# A nanobody against the ATP synthase epsilon chain

A leucine set among valines on a β-strand surface was the landmark of this site on the ATP synthase epsilon chain from Candidatus Pelagibacteraceae. Around that nonpolar patch lay several charged side chains and a short loop bearing a proline.

Target sequence: MQVDIVTPEKVLFSEKDISMVTIPGIEGQMGILDNHLPVVTFLKPGVINIEKSENKYFFTTGGVVDFKNNSLSILCQEVFDVKDFSDKQINNLKERANKKLEDTNSTDHDIFISNALIDELNLLKTK

Starting nanobody sequence: QVQLQESGGGLVQAGGSLRLSCAASGNTFSIFYMGWYRQAPGKEREFVAAIFLSGNALYADSVKGRFTISRDNAKNTVYLQMNSLKPEDTAVYYCASLLGAYWGQGTQVTVSS

Backbone model:
């Protein structure tokens, strides 16, 4: 299948002949295989695993996923190659999430996403 | 850089229809996900509908069955067909791409009772 990971700034990943991608779907972890049924879903914070000869890992803060016609598009506001994900970036994301938790205008969804983000970032810090 | 230009807003009676258009220009990855948001006076901006490059669409529950989003990939243009309009649909409608990273200027839709 064709796989694209896209941010507002750039196309972070674009390759064909990918056999499986594991995504942190809002309703649970999901594997998308070659010729999977069409799917549209939201992402919660977590790790995207692209399976090929050597796996690639990306951390997303959330986004949307579209699969149709053997093409997987993953659109993320913020996403990081795990190999290049610095402690400074992790701490900045935690600070922003904590501010969102303290904001009286935050929705139930905002609170859920912010807590999930902090939890997933803590797991990365333990390596 | 992405530029988004909305058109098609206006005044319409309840039960009527309008069709909004959004023309996009810029880099090709900005068109993977395009959609519509709206903001009524004194309210937060809310999601209305979005369409992927694949043609898959998402709708807010409040507009499902009444609004239809479509796209013409050759023109990089997204359309929102709004049927059975209600006074509650009165808002400024914004075209957006890439999860709200880019916004148009907005077009006013006013639904009179």
């Amino acid at each position: 299948m064709q796989v694209d990971i896209v941010t507002p700034e750039k196309v972070l990943f674009s390759e064909k002949d990918i056999s499986m991608v594991t995504i942190p779907g809002i309703e649970g972890q999901m594997g998308i295989l070659d010729n999977h049924l069409p799917v549209v879903t939201f992402l919660k914070p977590g790790v995207i695993n692209i399976e090929k000869s050597e796996n690639k890992y990306f951390f997303t803060t959330g986004g949307v996923v579209d699969f149709k016609n053997n093409s997987l598009s993953i659109l993320c506001q913020e996403v990081f190659d795990v190999k290049d994900f610095s402690d400074k970036q992790i701490n900045n994301l935690k600070e922003r999430a904590n501010k969102k938790l303290e904001d009286t205008n935050s929705t139930d969804h905002d609170i859920f996403i912010s807590n999930a983000l902090i939890d997933e970032l803590n797991l990365l810090k333990t390596k | 850089q992405v530029q988004l230009q909305e058109s098609g807003g206006g005044l319409v009676q309840a039960g009527g229809s309008l069709r909004l258009s959004c023309a996009a220009s810029g880099n090709t990855f900005s068109i993977f996900y395009m959609g519509w948001y709206r903001q009524a006076p004194g309210k937060e901006r809310e999601f209305v509908a979005a369409i992927f490059l694949s043609g898959n669409a998402l709708y807010a529950d409040s507009v499902k069955g009444r609004f239809t989003i479509s796209r013409d990939n050759a023109k990089n243009t997204v359309y929102l067909q709004m049927n059975s309009l209600k006074p509650e649909d009165t808002a400024v409608y914004y075209c957006a791409s890439l999860l709200g990273a880019y916004w148009g200027q907005g077009t006013q839709v006013t639904v009179s009772s």

All structures and binding outcomes described here were computed, and none was measured. Residues are numbered sequentially along each chain, without an antibody numbering scheme.

In the starting model, the landmark leucine, target L75, met binder F32 and Y33 from CDR1, F52 from CDR2 and L99 from CDR3. Each mutant was made from, and compared with, the best design so far, called the parent.

## 1. L99->F

Introduced into the binder, L99->F improved the predicted affinity. The CDR3 leucine had rested against target V64, L75 and C76. Phenylalanine kept L75 and C76, left V64, and reached G63 and Q77. Glycine leaves the backbone accessible, so a broad, flat ring may have suited this surface. Elsewhere, binder L98 gained target L75, while binder Y33 lost target V64 and L75. This mutant became the parent.

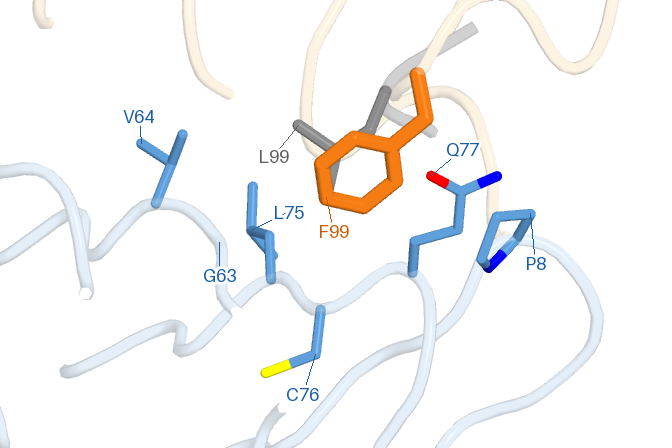
L99->F, with the old side chain gray, the new one orange, and target P8, G63, V64, L75, C76 and Q77 blue. In every panel, a dashed line is a polar contact in that particular model; the text goes by what most predictions agree on, which may be fewer bonds.

## 2. F32->Y and F99->N

When F32->Y and F99->N were made together, predicted binding fell sharply. Binder F32 had covered target V6 and L75, and F99 the patch around G63, but the mutant could not be placed reliably on the target. Trading a ring for a small polar amide plausibly cost nonpolar contact, although the two substitutions could not be judged separately.

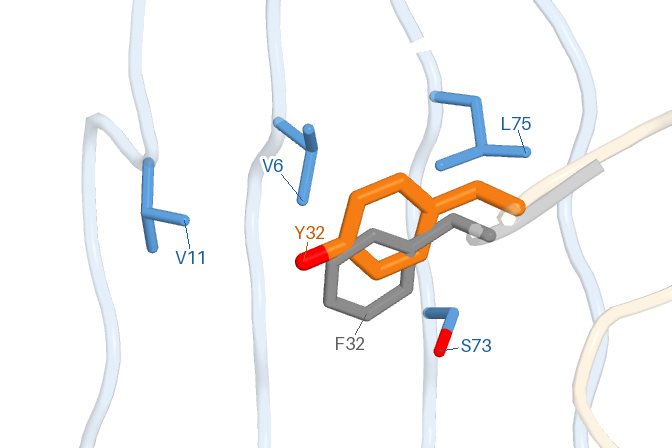
F32->Y beside target V6, V11, S73 and L75.

## 3. I31->K and F99->D

Against the target, the mutant with I31->K and F99->D was predicted to perform far worse than the parent. Binder I31 had made no steady contact, whereas F99 had lain against target G63, L75, C76 and Q77. No dependable complex emerged. Burying a carboxylate on that uncharged surface would be costly, though the new lysine may also have contributed.

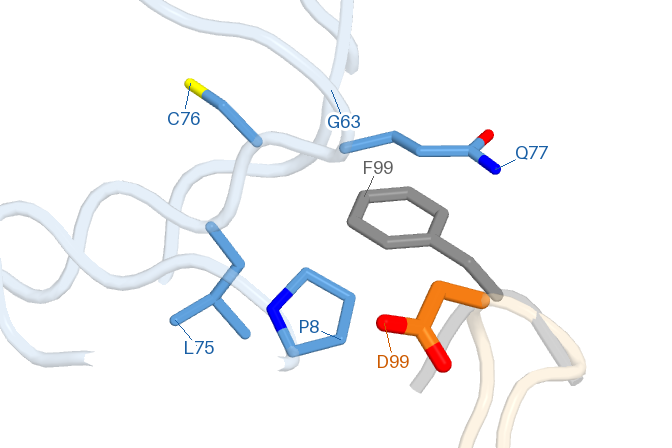
F99->D laid onto the parent's pose, with target P8, G63, L75, C76 and Q77.

## 4. F99->Y

The single substitution F99->Y severely compromised the computed affinity. Tyrosine retained target G63 and Q77 and picked up V64, but lost L75 and C76. Gains elsewhere, including a backbone hydrogen bond from binder S54 to target K68, did not compensate. Since only a hydroxyl had been added, the site apparently lacked either room or a polar partner for it.

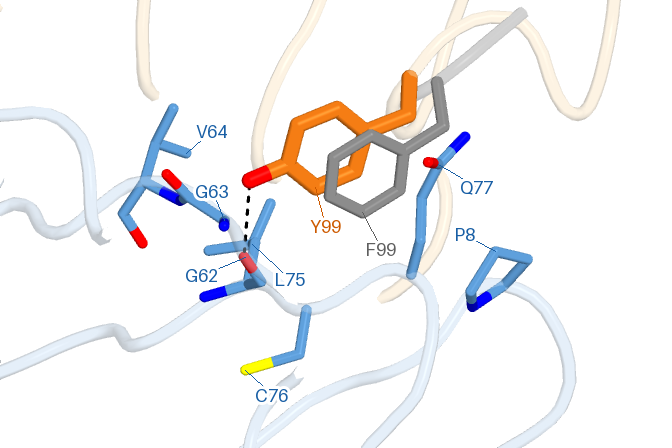
F99->Y among target P8, G62, G63, V64, L75, C76 and Q77.

## 5. F32->G

With F32->G in the binder, modelled binding dropped steeply. Glycine removed the whole CDR1 side chain that had leaned on target V6 and L75, and the binding orientation became uncertain. Lost hydrophobic contact was a likely cause, perhaps compounded by a more flexible loop.

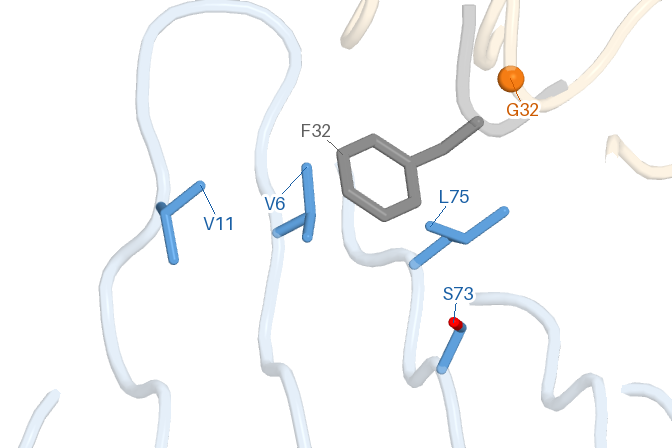
F32->G opposite target V6, V11, S73 and L75.

## 6. F29->I and L98->I

The mutant carrying F29->I and L98->I outperformed the parent in the prediction. In the parent, F29 had only grazed target V6, T7 and P8, whereas isoleucine settled against V6, P8, E9 and K10. At binder position 98, isoleucine kept target L75 and added P8. Binder S54 also gained a backbone hydrogen bond to target D66. Both branched side chains seemed to fit around the proline loop, but this comparison could not divide the credit. Both were carried forward.

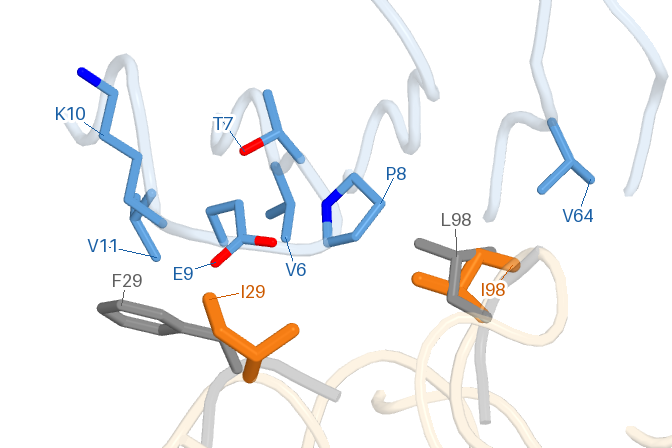
F29->I and L98->I, with target V6 through V11 and V64.

## 7. N56->Y and F99->I

Together, N56->Y and F99->I gave a much weaker predicted affinity. Binder N56 had formed hydrogen bonds to target D66 and the backbone of F67, while F99 had by now added target P8 to its contacts. The mutant had no trustworthy pose. Bulky tyrosine might have disrupted the polar bonds, isoleucine might have covered too little of the ring's patch, or both.

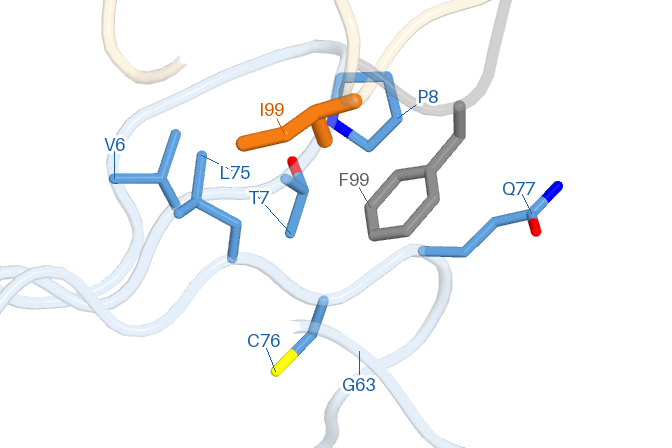
F99->I laid onto the parent's pose, near target P8, G63, L75, C76 and Q77.

## 8. F52->G and F99->I

Making F52->G and F99->I sent computed binding far down. Binder F52 had spanned target V40, V64, D66 and L75, so the pair removed rings that had met L75 from both CDR2 and CDR3. No reliable arrangement was found. Loss of nonpolar surface was a reasonable explanation, with each substitution's share unknown.

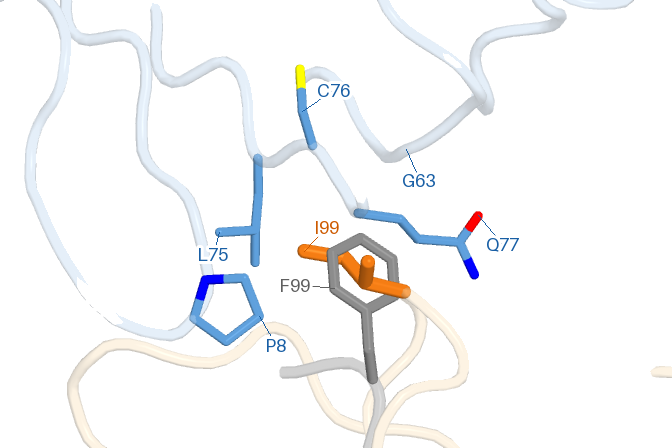
F99->I beside target P8, G63, L75, C76 and Q77.

## 9. I29->F

Against the target, the I29->F mutant was predicted to fare far worse than the parent. The restored ring touched target E9, K10 and V11 but gave up the isoleucine's contacts with V6 and P8. Binder F32 also lost target V11, and binder S54 its backbone hydrogen bond to D66. Because I98 stayed in place, this reversion isolated the value of I29, whose compact shape probably fitted the loop more closely.

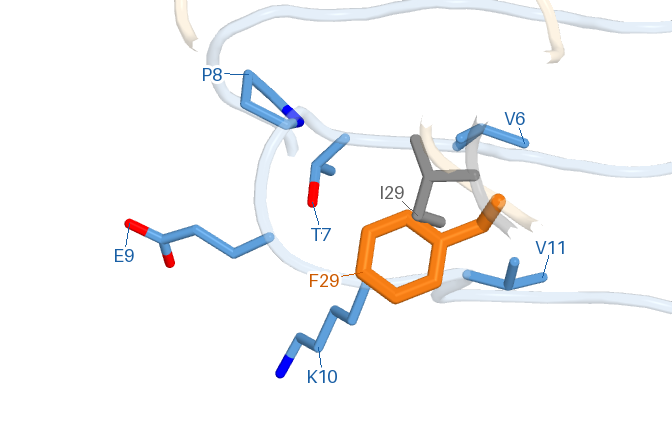
I29->F along target V6, T7, P8, E9, K10 and V11.

## 10. I29->L and F99->D

Introduced as a pair, I29->L and F99->D greatly reduced the modelled affinity. The parent's side chains had both touched target P8, but the mutant's contacts could not be assigned with confidence. Aspartate again put a charge in place of a nonpolar ring and was the likelier cause, which left the tolerance for leucine at 29 unresolved.

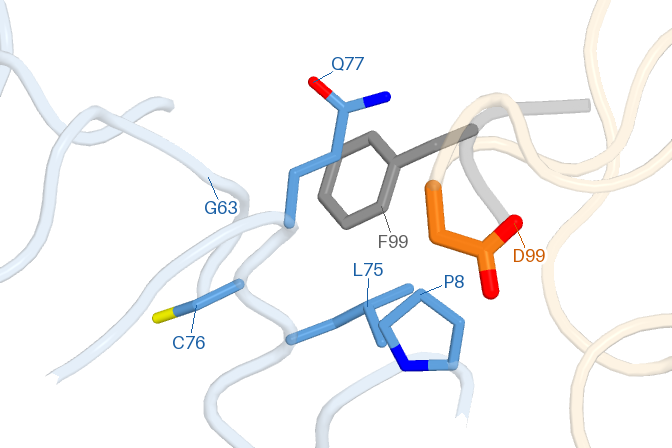
F99->D facing target P8, G63, L75, C76 and Q77.

## 11. F52->Y and L53->V

When CDR2 received F52->Y and L53->V, predicted binding declined drastically. Binder F52 had sat against target V40, V64, D66 and L75, while L53 had merely brushed D66, S71 and S73. The mutant adopted no convincing pose. A hydroxyl may have been hard to accommodate among the valines, or the β-branched residue at 53 may have altered the loop.

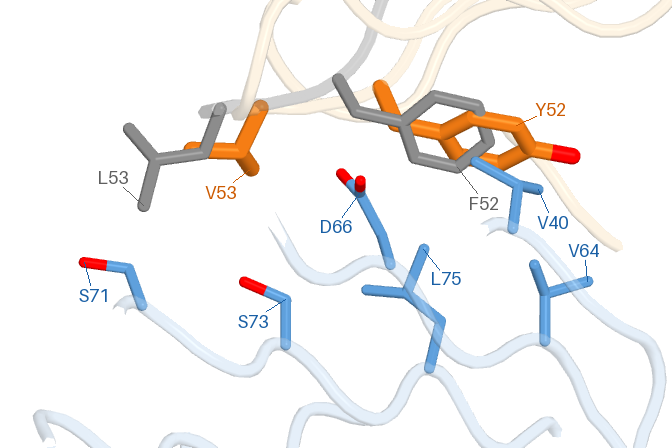
F52->Y and L53->V, with target V40, V64, D66, S71, S73 and L75.

## 12. F32->Y

The F32->Y mutant performed better than the parent in the calculation. Tyrosine preserved the ring's contacts with target D4, V6, V11 and L75, added S73, and formed a hydrogen bond to D4. This position lay where nonpolar surface met polar side chains, so the hydroxyl could apparently find a partner without displacing the ring. That cast suspicion on F99->N in mutant 2, although the parent had since changed. Y32 was carried forward.

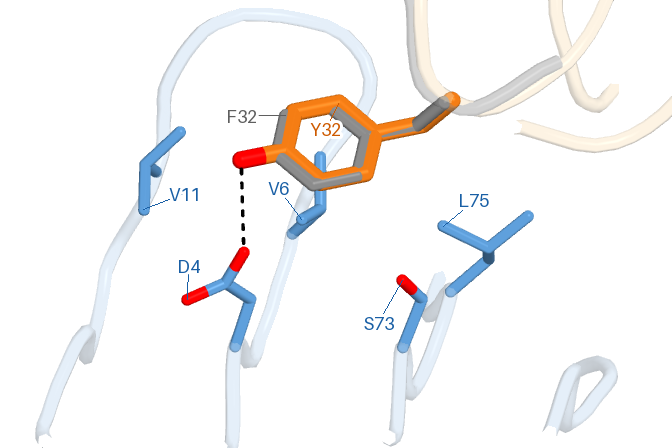
F32->Y beside target D4, V6, V11, S73 and L75.

## 13. I29->F and F99->V

In the new parent, I29->F with F99->V badly compromised the predicted affinity. Binder I29 had fitted the target's proline loop, and F99 had extended from P8 to G63 and Q77. The mutant's placement was uncertain. Valine was probably too short to cover the same ground, but I29->F had already been damaging alone and could have sufficed.

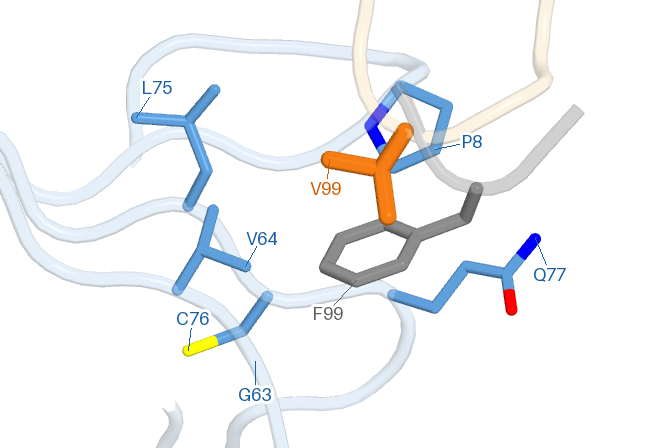
F99->V among target P8, G63, V64, L75, C76 and Q77.

## 14. L58->A

With L58->A, computed binding went down. Leucine had touched target V40, whereas alanine made no lasting contact. Binder N56 also lost its hydrogen bond to the backbone of target F67, and a new one from binder N27 to the backbone of target E9 did not make up the difference. The leucine seemed to help hold CDR2 against the strands.

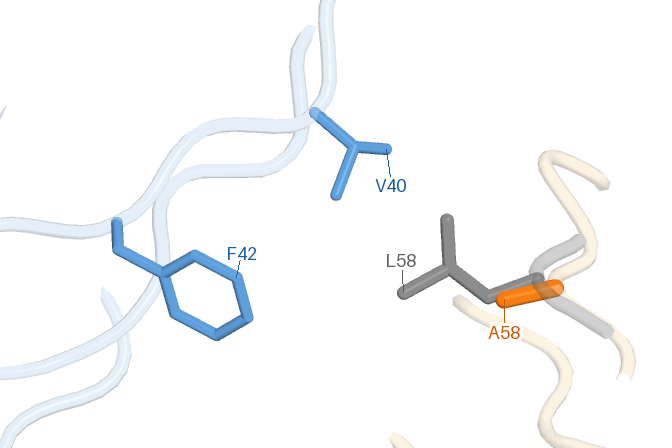
L58->A opposite target V40 and F42.

## 15. S54->Y

Against the target, the S54->Y mutant was predicted to do worse than the parent. Serine had hydrogen-bonded to target D66 through both side chain and backbone. Tyrosine kept contact with target K68 and reached S71, but made neither bond. The added surface apparently could not replace a small polar residue's close fit to the carboxylate.

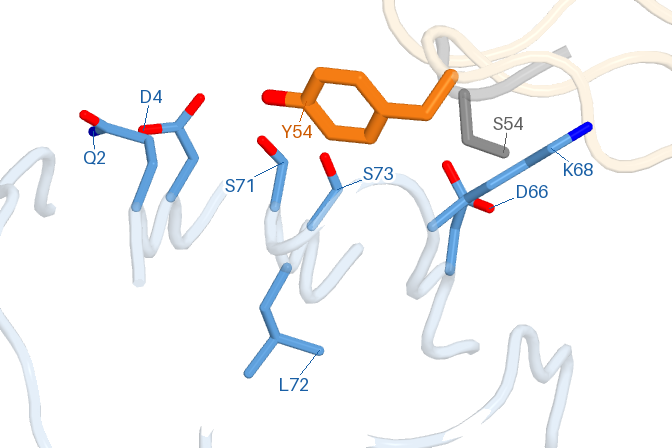
S54->Y near target D4, D66, K68, S71 and S73.

## 16. I29->W and Y32->F

Combining I29->W with Y32->F left the modelled affinity far lower. Tryptophan formed a hydrogen bond to the backbone of target P8 but lost the isoleucine's packing along the loop. Phenylalanine retained target V6, S73 and L75 while losing V11 and the bond to D4. The backbone bond from binder S54 to target D66 also disappeared. Given mutants 9 and 12, both substitutions probably contributed.

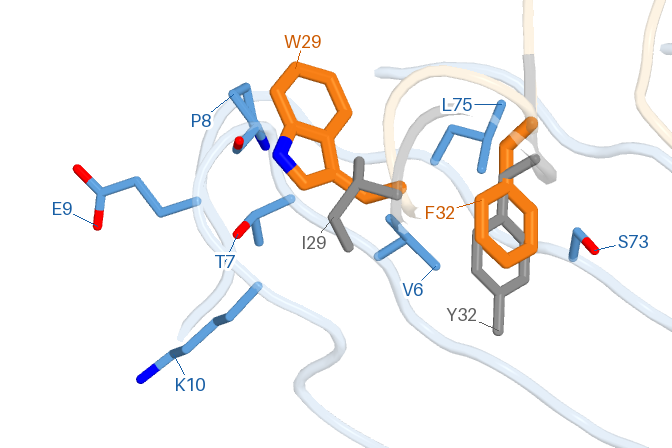
I29->W and Y32->F, with target V6 through K10, S73 and L75.

## 17. F99->S

When F99->S was made alone, predicted binding fell a long way. The ring's contacts with target P8, G63, L75, C76 and Q77 gave way to a complex too uncertain to interpret. A small polar side chain presumably could not cover this patch, and here no second substitution shared the blame.

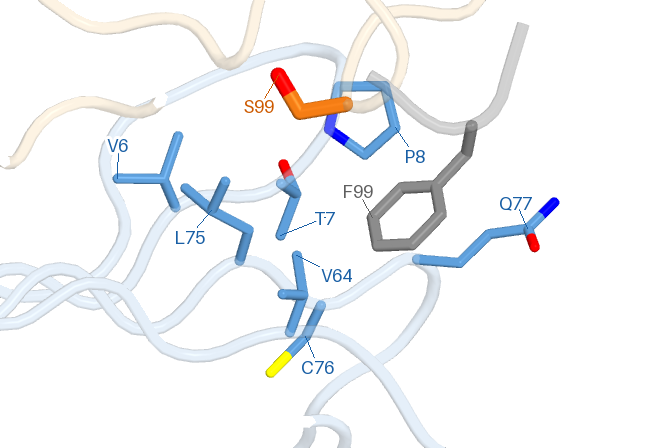
F99->S laid onto the parent's pose, near target P8, V64, L75, C76 and Q77.

## 18. Y32->R and F99->L

The mutant with Y32->R and F99->L performed far below the parent in the prediction. Both original rings had touched target L75, and without them no credible pose emerged. Arginine could in principle pair with target D4, but would probably cover V6 and V11 poorly. Leucine at 99 had supported a defined interface in the starting design, though less favorably than phenylalanine, so the effects may have compounded.

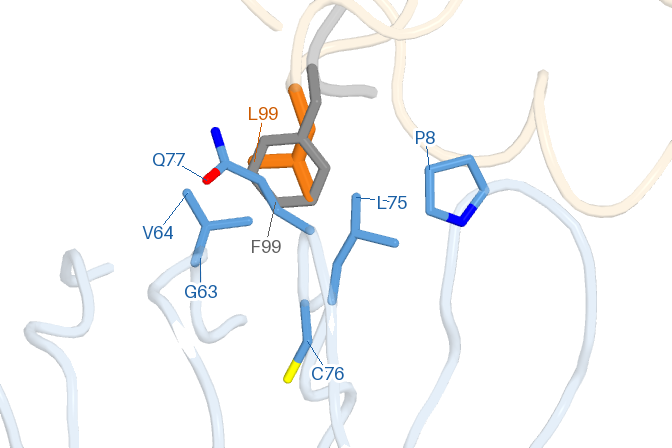
F99->L beside target P8, G63, V64, L75, C76 and Q77.

## The resulting design

Mutant 12 was the best design overall. It carried F29->I, F32->Y, L98->I and L99->F, had a confidently modelled interface, and was predicted to bind far better than the starting nanobody.

Final sequence: QVQLQESGGGLVQAGGSLRLSCAASGNTISIYYMGWYRQAPGKEREFVAAIFLSGNALYADSVKGRFTISRDNAKNTVYLQMNSLKPEDTAVYYCASIFGAYWGQGTQVTVSS

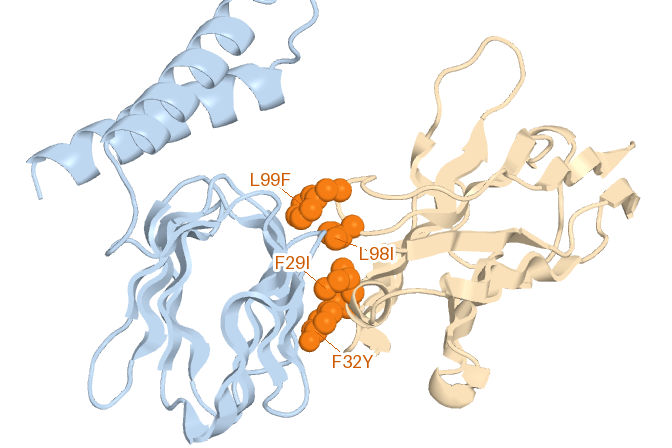
The whole final complex, with the target pale blue, the binder pale orange, and side chains that differ from the start as orange spheres.

## What the target asked of a binder

The predictions favored nonpolar coverage of target L75 and P8, with hydrogen bonds to the flanking aspartates. Phenylalanine was the preferred residue at binder position 99. Leucine was weaker there, tyrosine and serine were far weaker, and every double mutant that replaced the ring fared badly. At 29, isoleucine suited the proline loop better than phenylalanine did. At 32, tyrosine was best, with its ring on target V6, V11 and L75 and a hydrogen bond to D4.

In CDR2, the models favored a small hydrogen-bonding residue at 54 for target D66 and a leucine at 58 long enough to reach target V40. Binder F52, N56 and I98 also sat in the interface, but were changed only alongside other residues, so their individual importance remained an inference.

The changes to avoid, by these predictions, were shrinking the hydrophobic side chains at 32, 58 and 99, placing large rings at 29 or 54, and putting a polar or charged group at 99. An added hydroxyl was favored only where the target offered it a partner.